Minibinder design against a Methylobacillus G/U mismatch-specific uracil-DNA glycosylase

Target sequence: MPQQHMLVHSFPPAITPGCRVLILGSMPGKRSLEMQAYYAHPQNLFWPFITHLFNIPPESGYQERLRLLNQQHIGIWDVLKECVRTSSLDGDIEETSIVANDFSALFMQFPHIRHIFFNGSKAEQAFRRHVLKRQIIPAHLHYHKLPSTSPANASIKKEHKLAQWQQIISAIDG

Starting binder, 82 residues: MSEEKKLGKLEIKDEKGKVVLAYPLEWLMAGLSKEEVKAQIEGTEEALKEAPESDKENREELEFFKKKFEEYLKELEKKEKQ

The two are predicted to dock like this:
Amino acid sequence: MPQQHMLVHSFPPAITPGCRVLILGSMPGKRSLEMQAYYAHPQNLFWPFITHLFNIPPESGYQERLRLLNQQHIGIWDVLKECVRTSSLDGDIEETSIVANDFSALFMQFPHIRHIFFNGSKAEQAFRRHVLKRQIIPAHLHYHKLPSTSPANASIKKEHKLAQWQQIISAIDG
Amino acid sequence: MSEEKKLGKLEIKDEKGKVVLAYPLEWLMAGLSKEEVKAQIEGTEEALKEAPESDKENREELEFFKKKFEEYLKELEKKEKQ
């Protein structure tokens, strides 16, 4: 099978005006791009954690899960808008190809966001490197890093990841 | 509905063996079309080809998910013919 560089695009944000929390990944994985849905890999812990923490019914379809998440004042997006990546490797991004999403515009449209939670270190690093250094971002935001829900990150036990993800509950109220 | 037709669940346990999260696998299937289920099966097969043979727990989990998607595909196909 020939190796091929692919230009990939992330999704629009899933956010509403009442959101106070924004959860950020770096870029959708291969399975999520194929399914056109956030965190679609069956081994990704994002939806198990979120549905557990916010009592979202297990039979809820993807679009209903997004709606219920927004109803809890939580939006989701990714840091990167587009990049070039090989079709065979998930983390093999060509650094010079990176275009970040426009967060300056997002925060003007959604002024009630106060807390940013990074789903993993790659999301945090991408935001610092490609957003904070290049865009005008409000000074009132609070930044938090959470252990990645990706199956590729097995260094932290799932129960300990869940405990750290509980931080989101406090942020919504605050 | 019989217990044989229930989807399984993923459990996260603490160090004492208590379940702290039960993930009902219905969420993986909820709202998926037949074509989306087929895509998940294909993606899981690709992941199995790429997973190291030494990573036995990961491979077992992938086989489990593949089996569950295949069972759900059969249910969807039955409903179309009724």

The site on the glycosylase included helical residues (K30, R31, E34, M35, P48, F49, T51, H52, K158, E159, L162) and loop residues (H41 to Q43, P58 to G61, A154, K157). All structures and changes in binding described here were computed, not measured. Each step altered the parent, meaning the best binder up to that point.

1. The binder took two swaps, A to R at loop position 30 and E to Q at position 36 in helix 2. A30 had rested against target E59, and E36 against M35. Predicted affinity rose, and this became the parent. R30 only grazed target G61, Q36 stayed on M35, and binder L32 joined it there. A less acidic binder may have suited a site containing E34 and E59, but neither swap was tested alone.

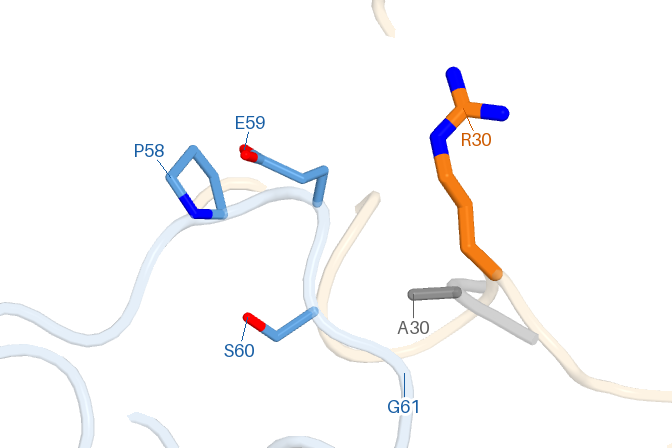
A to R at binder position 30 near target P58, E59, S60 and G61, with the old side chain gray, the new one orange and target residues blue. In every panel, a dashed line is a polar contact in that particular model; the text goes by what most predictions agree on, which may be fewer bonds.

2. K to R at position 13, in strand 1, replaced a lysine that brushed target E159. Predicted affinity held level, and the parent stayed. Arginine offered the same charge and the same marginal contact.

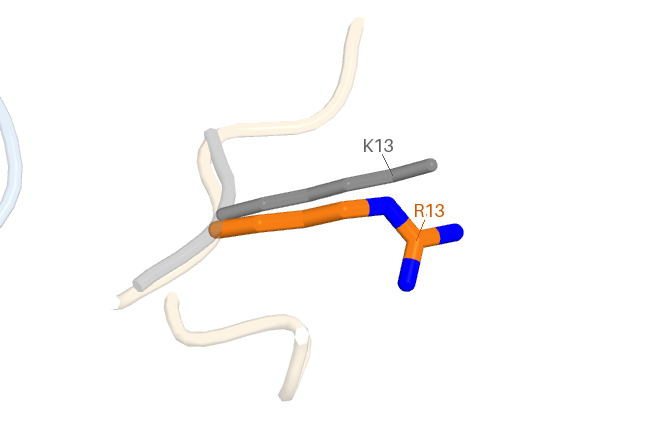
K to R at binder position 13, with no target residue near enough to draw.

3. A to E at position 39, in helix 2, replaced an alanine with no consistent target contact. The swap was predicted to boost binding and was carried forward. E39 formed a salt bridge with target R31, despite lying near the acidic E34. The pose shifted: binder Y23 reached target P58, L28 reached P48, and R30 hydrogen-bonded to the S60 backbone, while Q36 and Q40 lost some packing. Either the charge pair or the new seating could explain the gain.

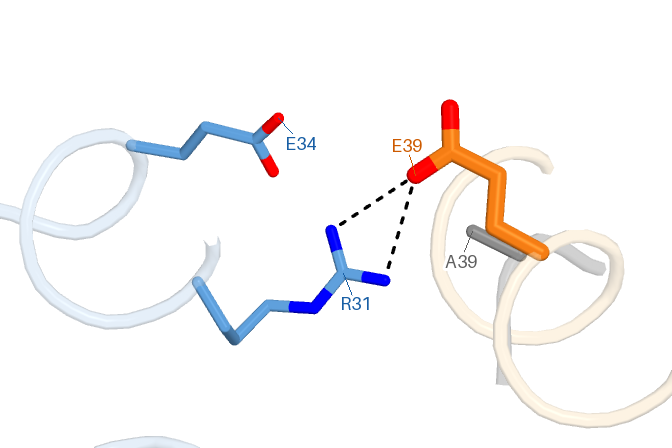
A to E at binder position 39 beside target R31 and E34, with the old binder overlaid on the new pose.

4. Three swaps came together: Q to M at position 40 and T to N at position 44, in helix 2, and F to Y at position 69, in helix 3. Q40 had hydrogen-bonded to target R31 and H41 and lain against P42, T44 had skimmed Q43, and F69 had covered P42 and Q43. The variant outperformed the parent in silico and replaced it. M40 packed against R31, H41 and P42, N44 hydrogen-bonded to Q43, and Y69 added its own hydrogen bond to Q43 while keeping the ring contacts. Nonpolar cover with polar partners for Q43 plausibly suited this loop, though no single swap could be credited.

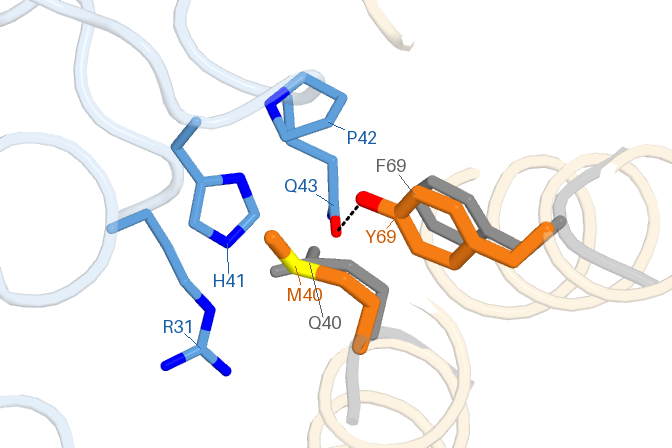
Q to M at binder position 40 and F to Y at position 69, with target R31, H41, P42 and Q43.

5. V to L at position 20, in strand 2, changed a residue whose backbone hydrogen-bonded to target H52. Predicted binding was essentially unchanged, so valine remained. L20 lay against target E159 and lacked the H52 bond, perhaps an even trade.

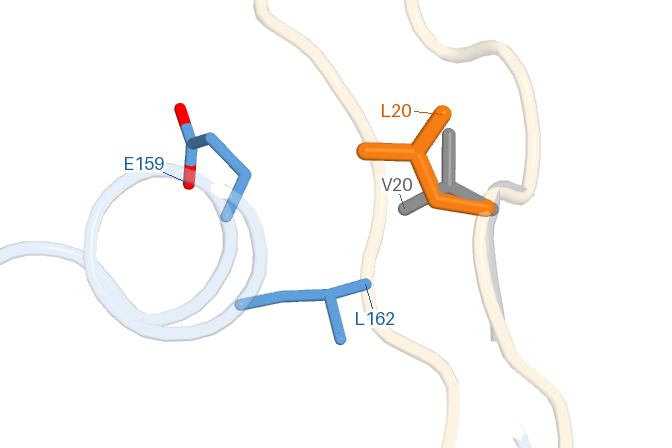
V to L at binder position 20, with target E159 and L162.

6. Y to Q at position 23, in strand 2, was paired with W to N at position 27, in helix 1. Y23 had spanned target P48, T51 and P58, and W27 had lain on P58 and E59. Predicted affinity fell, and the pair was dropped. Q23 kept P48 and hydrogen-bonded to T51 but no longer reached P58. N27 retained the tryptophan's partners, while binder R30 lost its bond to S60. Small amides probably covered the prolines less well than aromatic rings had.

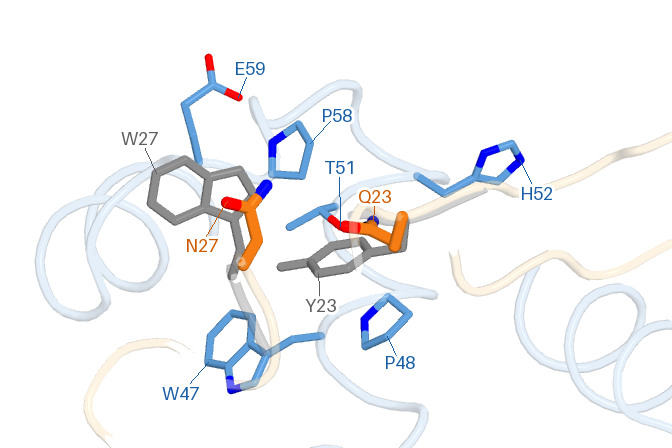
Y to Q at binder position 23 and W to N at position 27, with target W47, P48, T51, H52, P58 and E59.

7. W to Y at position 27 changed the ring lying on target P58 and E59. The variant performed on a par with the parent in silico and was not adopted. Y27 kept both contacts, suggesting that a smaller aromatic sufficed.

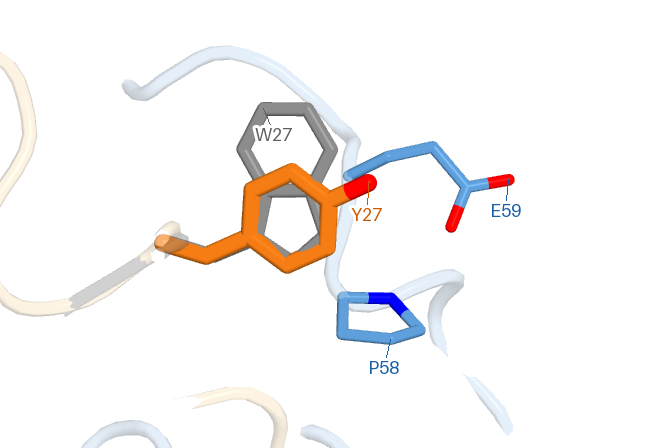
W to Y at binder position 27, with target P58 and E59.

8. E to D at position 61, in helix 3, shortened a side chain salt-bridged to target K158. Predicted affinity barely moved, and glutamate stayed. D61 made the same bridge, the flexible lysine presumably accommodating either length.

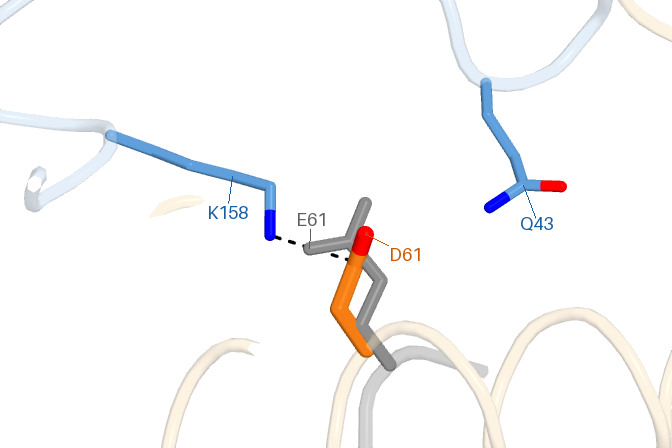
E to D at binder position 61, with target Q43 and K158.

9. D to N at loop position 55 neutralized a residue that just touched target A154. No real change in binding was predicted, and the parent stood. N55 hydrogen-bonded to the A154 backbone, but such a bond may do little more than replace one to water.

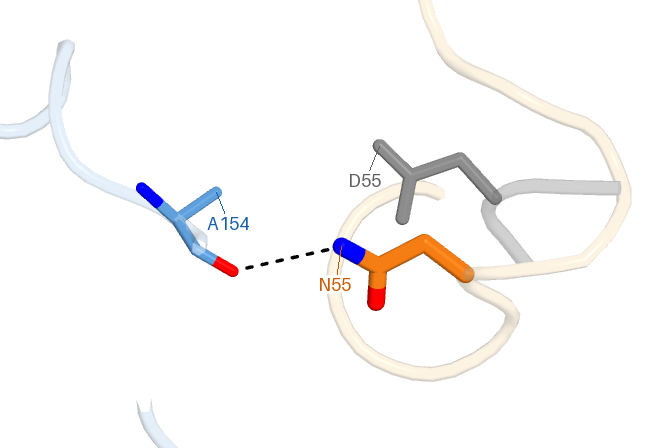
D to N at binder position 55, with target A154.

10. This step combined L to S at position 28 in helix 1, E to L at position 39, and E to Y at position 61. L28 had packed against target P42 and P48, and E61 had paired with K158. In this parent, E39 sat near E34 without a steady bridge to R31. Predicted affinity fell sharply, and the swaps were discarded. S28 scarcely reached P42, L39 lay on M35, and Y61 lay on Q43. Binder Y23 also lost T51, and R30 lost S60. Losing both proline cover and the K158 bridge likely outweighed the new contacts.

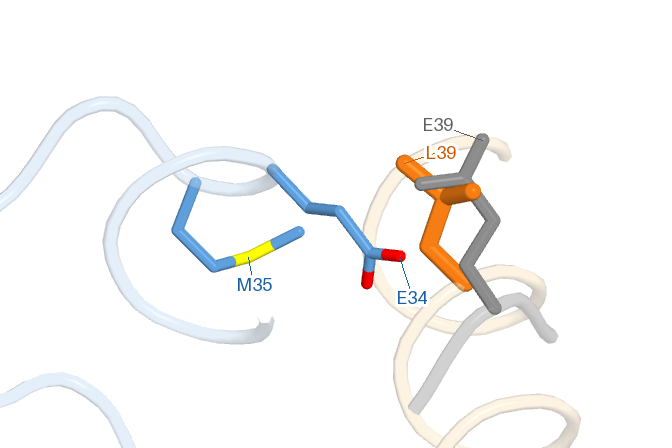
E to L at binder position 39 beside target E34 and M35, with the old binder overlaid on the new pose.

11. The swaps were Y to V at position 23, D to R at position 55, and Y to H at position 69. Y23 had covered target P48, T51 and P58, D55 had grazed A154, and Y69 had packed on P42 and Q43, hydrogen-bonding to the latter. This design underperformed in silico and was set aside. V23 retained only P48, R55 brushed A154 and S155, and H69 hardly touched its partners. Shrinking the two tyrosines was the likeliest cost.

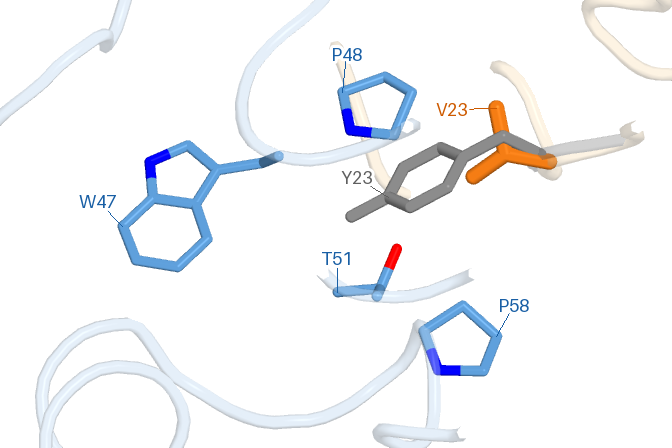
Y to V at binder position 23, with target W47, P48, T51 and P58.

12. M to F at position 29, in helix 1, altered a contact with target P42. Predicted affinity was about the same, so methionine was retained. F29 also sat on P42, apparently serving equally well, although binder N44 lost its bond to Q43.

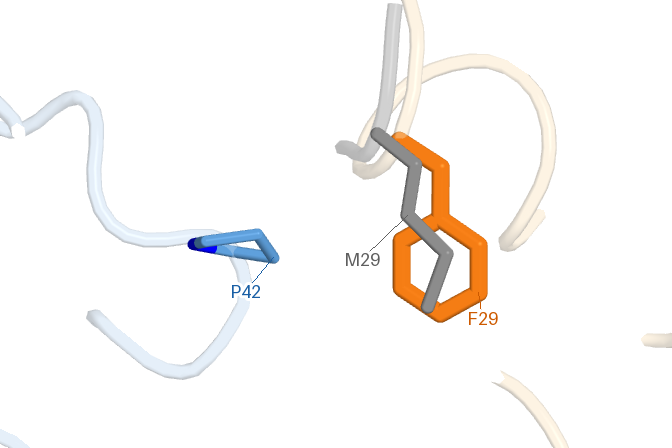
M to F at binder position 29, with target P42.

13. K to Y at position 9 in strand 1 accompanied W to Y at position 27 and N to H at position 58 in helix 3. K9 had made no lasting contact, W27 had lain on target P58 and E59, and N58 had skimmed A154. The set was predicted to leave binding much as it was and was not kept. Y9 stayed clear of the target, Y27 behaved as in step 7, and H58 packed against A154 without evident benefit.

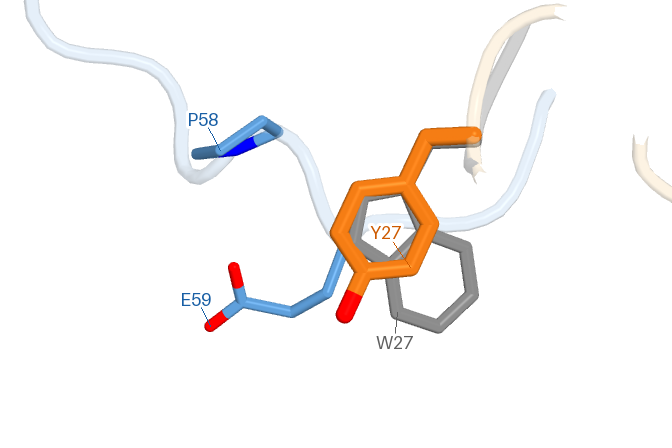
W to Y at binder position 27, with target P58 and E59.

14. Y to F at position 23 and P to V at position 24, in strand 2, were joined by E to K at position 39. Y23 had touched target P48, T51 and P58, P24 had touched P58, and E39 had neighbored E34. The combination was predicted to diminish binding greatly and was rejected. The pose shifted, F23 lost T51, V24 left the target, and K39 barely met E34. Binder L28 lost P48, and V20 its bond to H52. Disturbed strand packing may have been responsible, as may a positive charge near target R31.

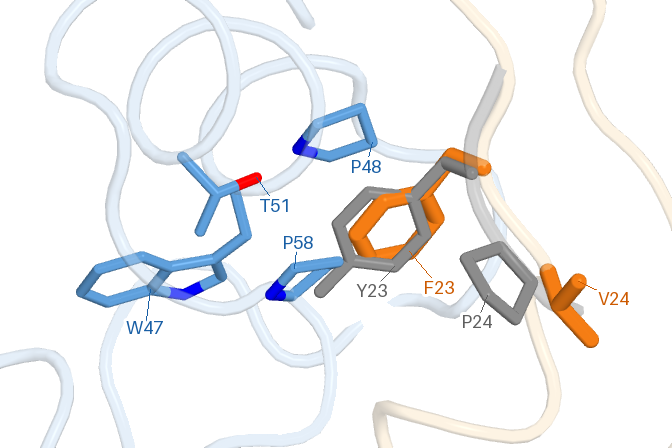
Y to F at binder position 23 and P to V at position 24, with target W47, P48, T51 and P58.

15. L to I at position 21, in strand 2, reshaped a residue nestled against target P48, F49, H52 and L162. Predicted affinity fell, and leucine stayed. I21 lost P48, and binder I12 lost E159, though E15 gained contacts with E159, H160 and A163. Branching nearer the backbone probably fitted this patch less well.

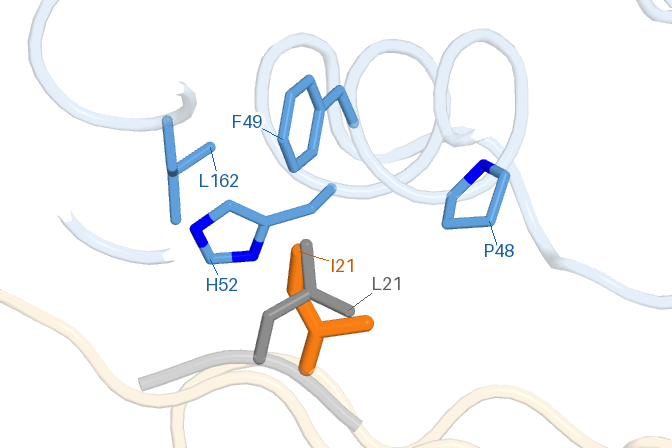
L to I at binder position 21, with target P48, F49, H52 and L162.

The best design overall came from step 4 and carried the swaps of steps 1, 3 and 4. It far outperformed the starting binder in silico, with a confidently predicted interface.

Final binder: MSEEKKLGKLEIKDEKGKVVLAYPLEWLMRGLSKEQVKEMIEGNEEALKEAPESDKENREELEFFKKKYEEYLKELEKKEKQ

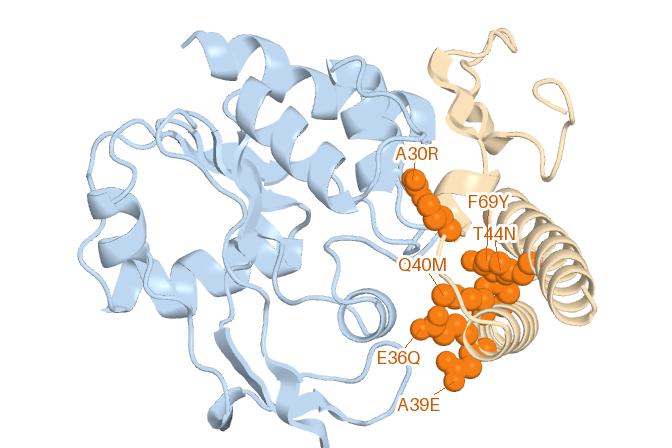
The final complex, with the target pale blue, the binder pale orange and side chains that differ from the start as orange spheres.

The predictions favored broad nonpolar cover of target P42, P48 and P58 and the patch at F49, H52 and L162. On the binder, that meant leucine at 21, tyrosine at 23, proline at 24, tryptophan or tyrosine at 27, leucine at 28, and methionine or phenylalanine at 29. Around target H41 to Q43, they favored M40 together with the hydrogen-bonding N44 and Y69. Among charged residues, they favored glutamate over alanine at 39, accepted either acid at 61 opposite K158, and retained R30 against the backbone of target P58 to S60.

The models disfavored isoleucine at 21. They also disfavored designs that shrank the side chains at 23, 28 or 69 or replaced E39, though those swaps were only seen in combination. Extra contacts at the edge, near target A154, brought no predicted gain.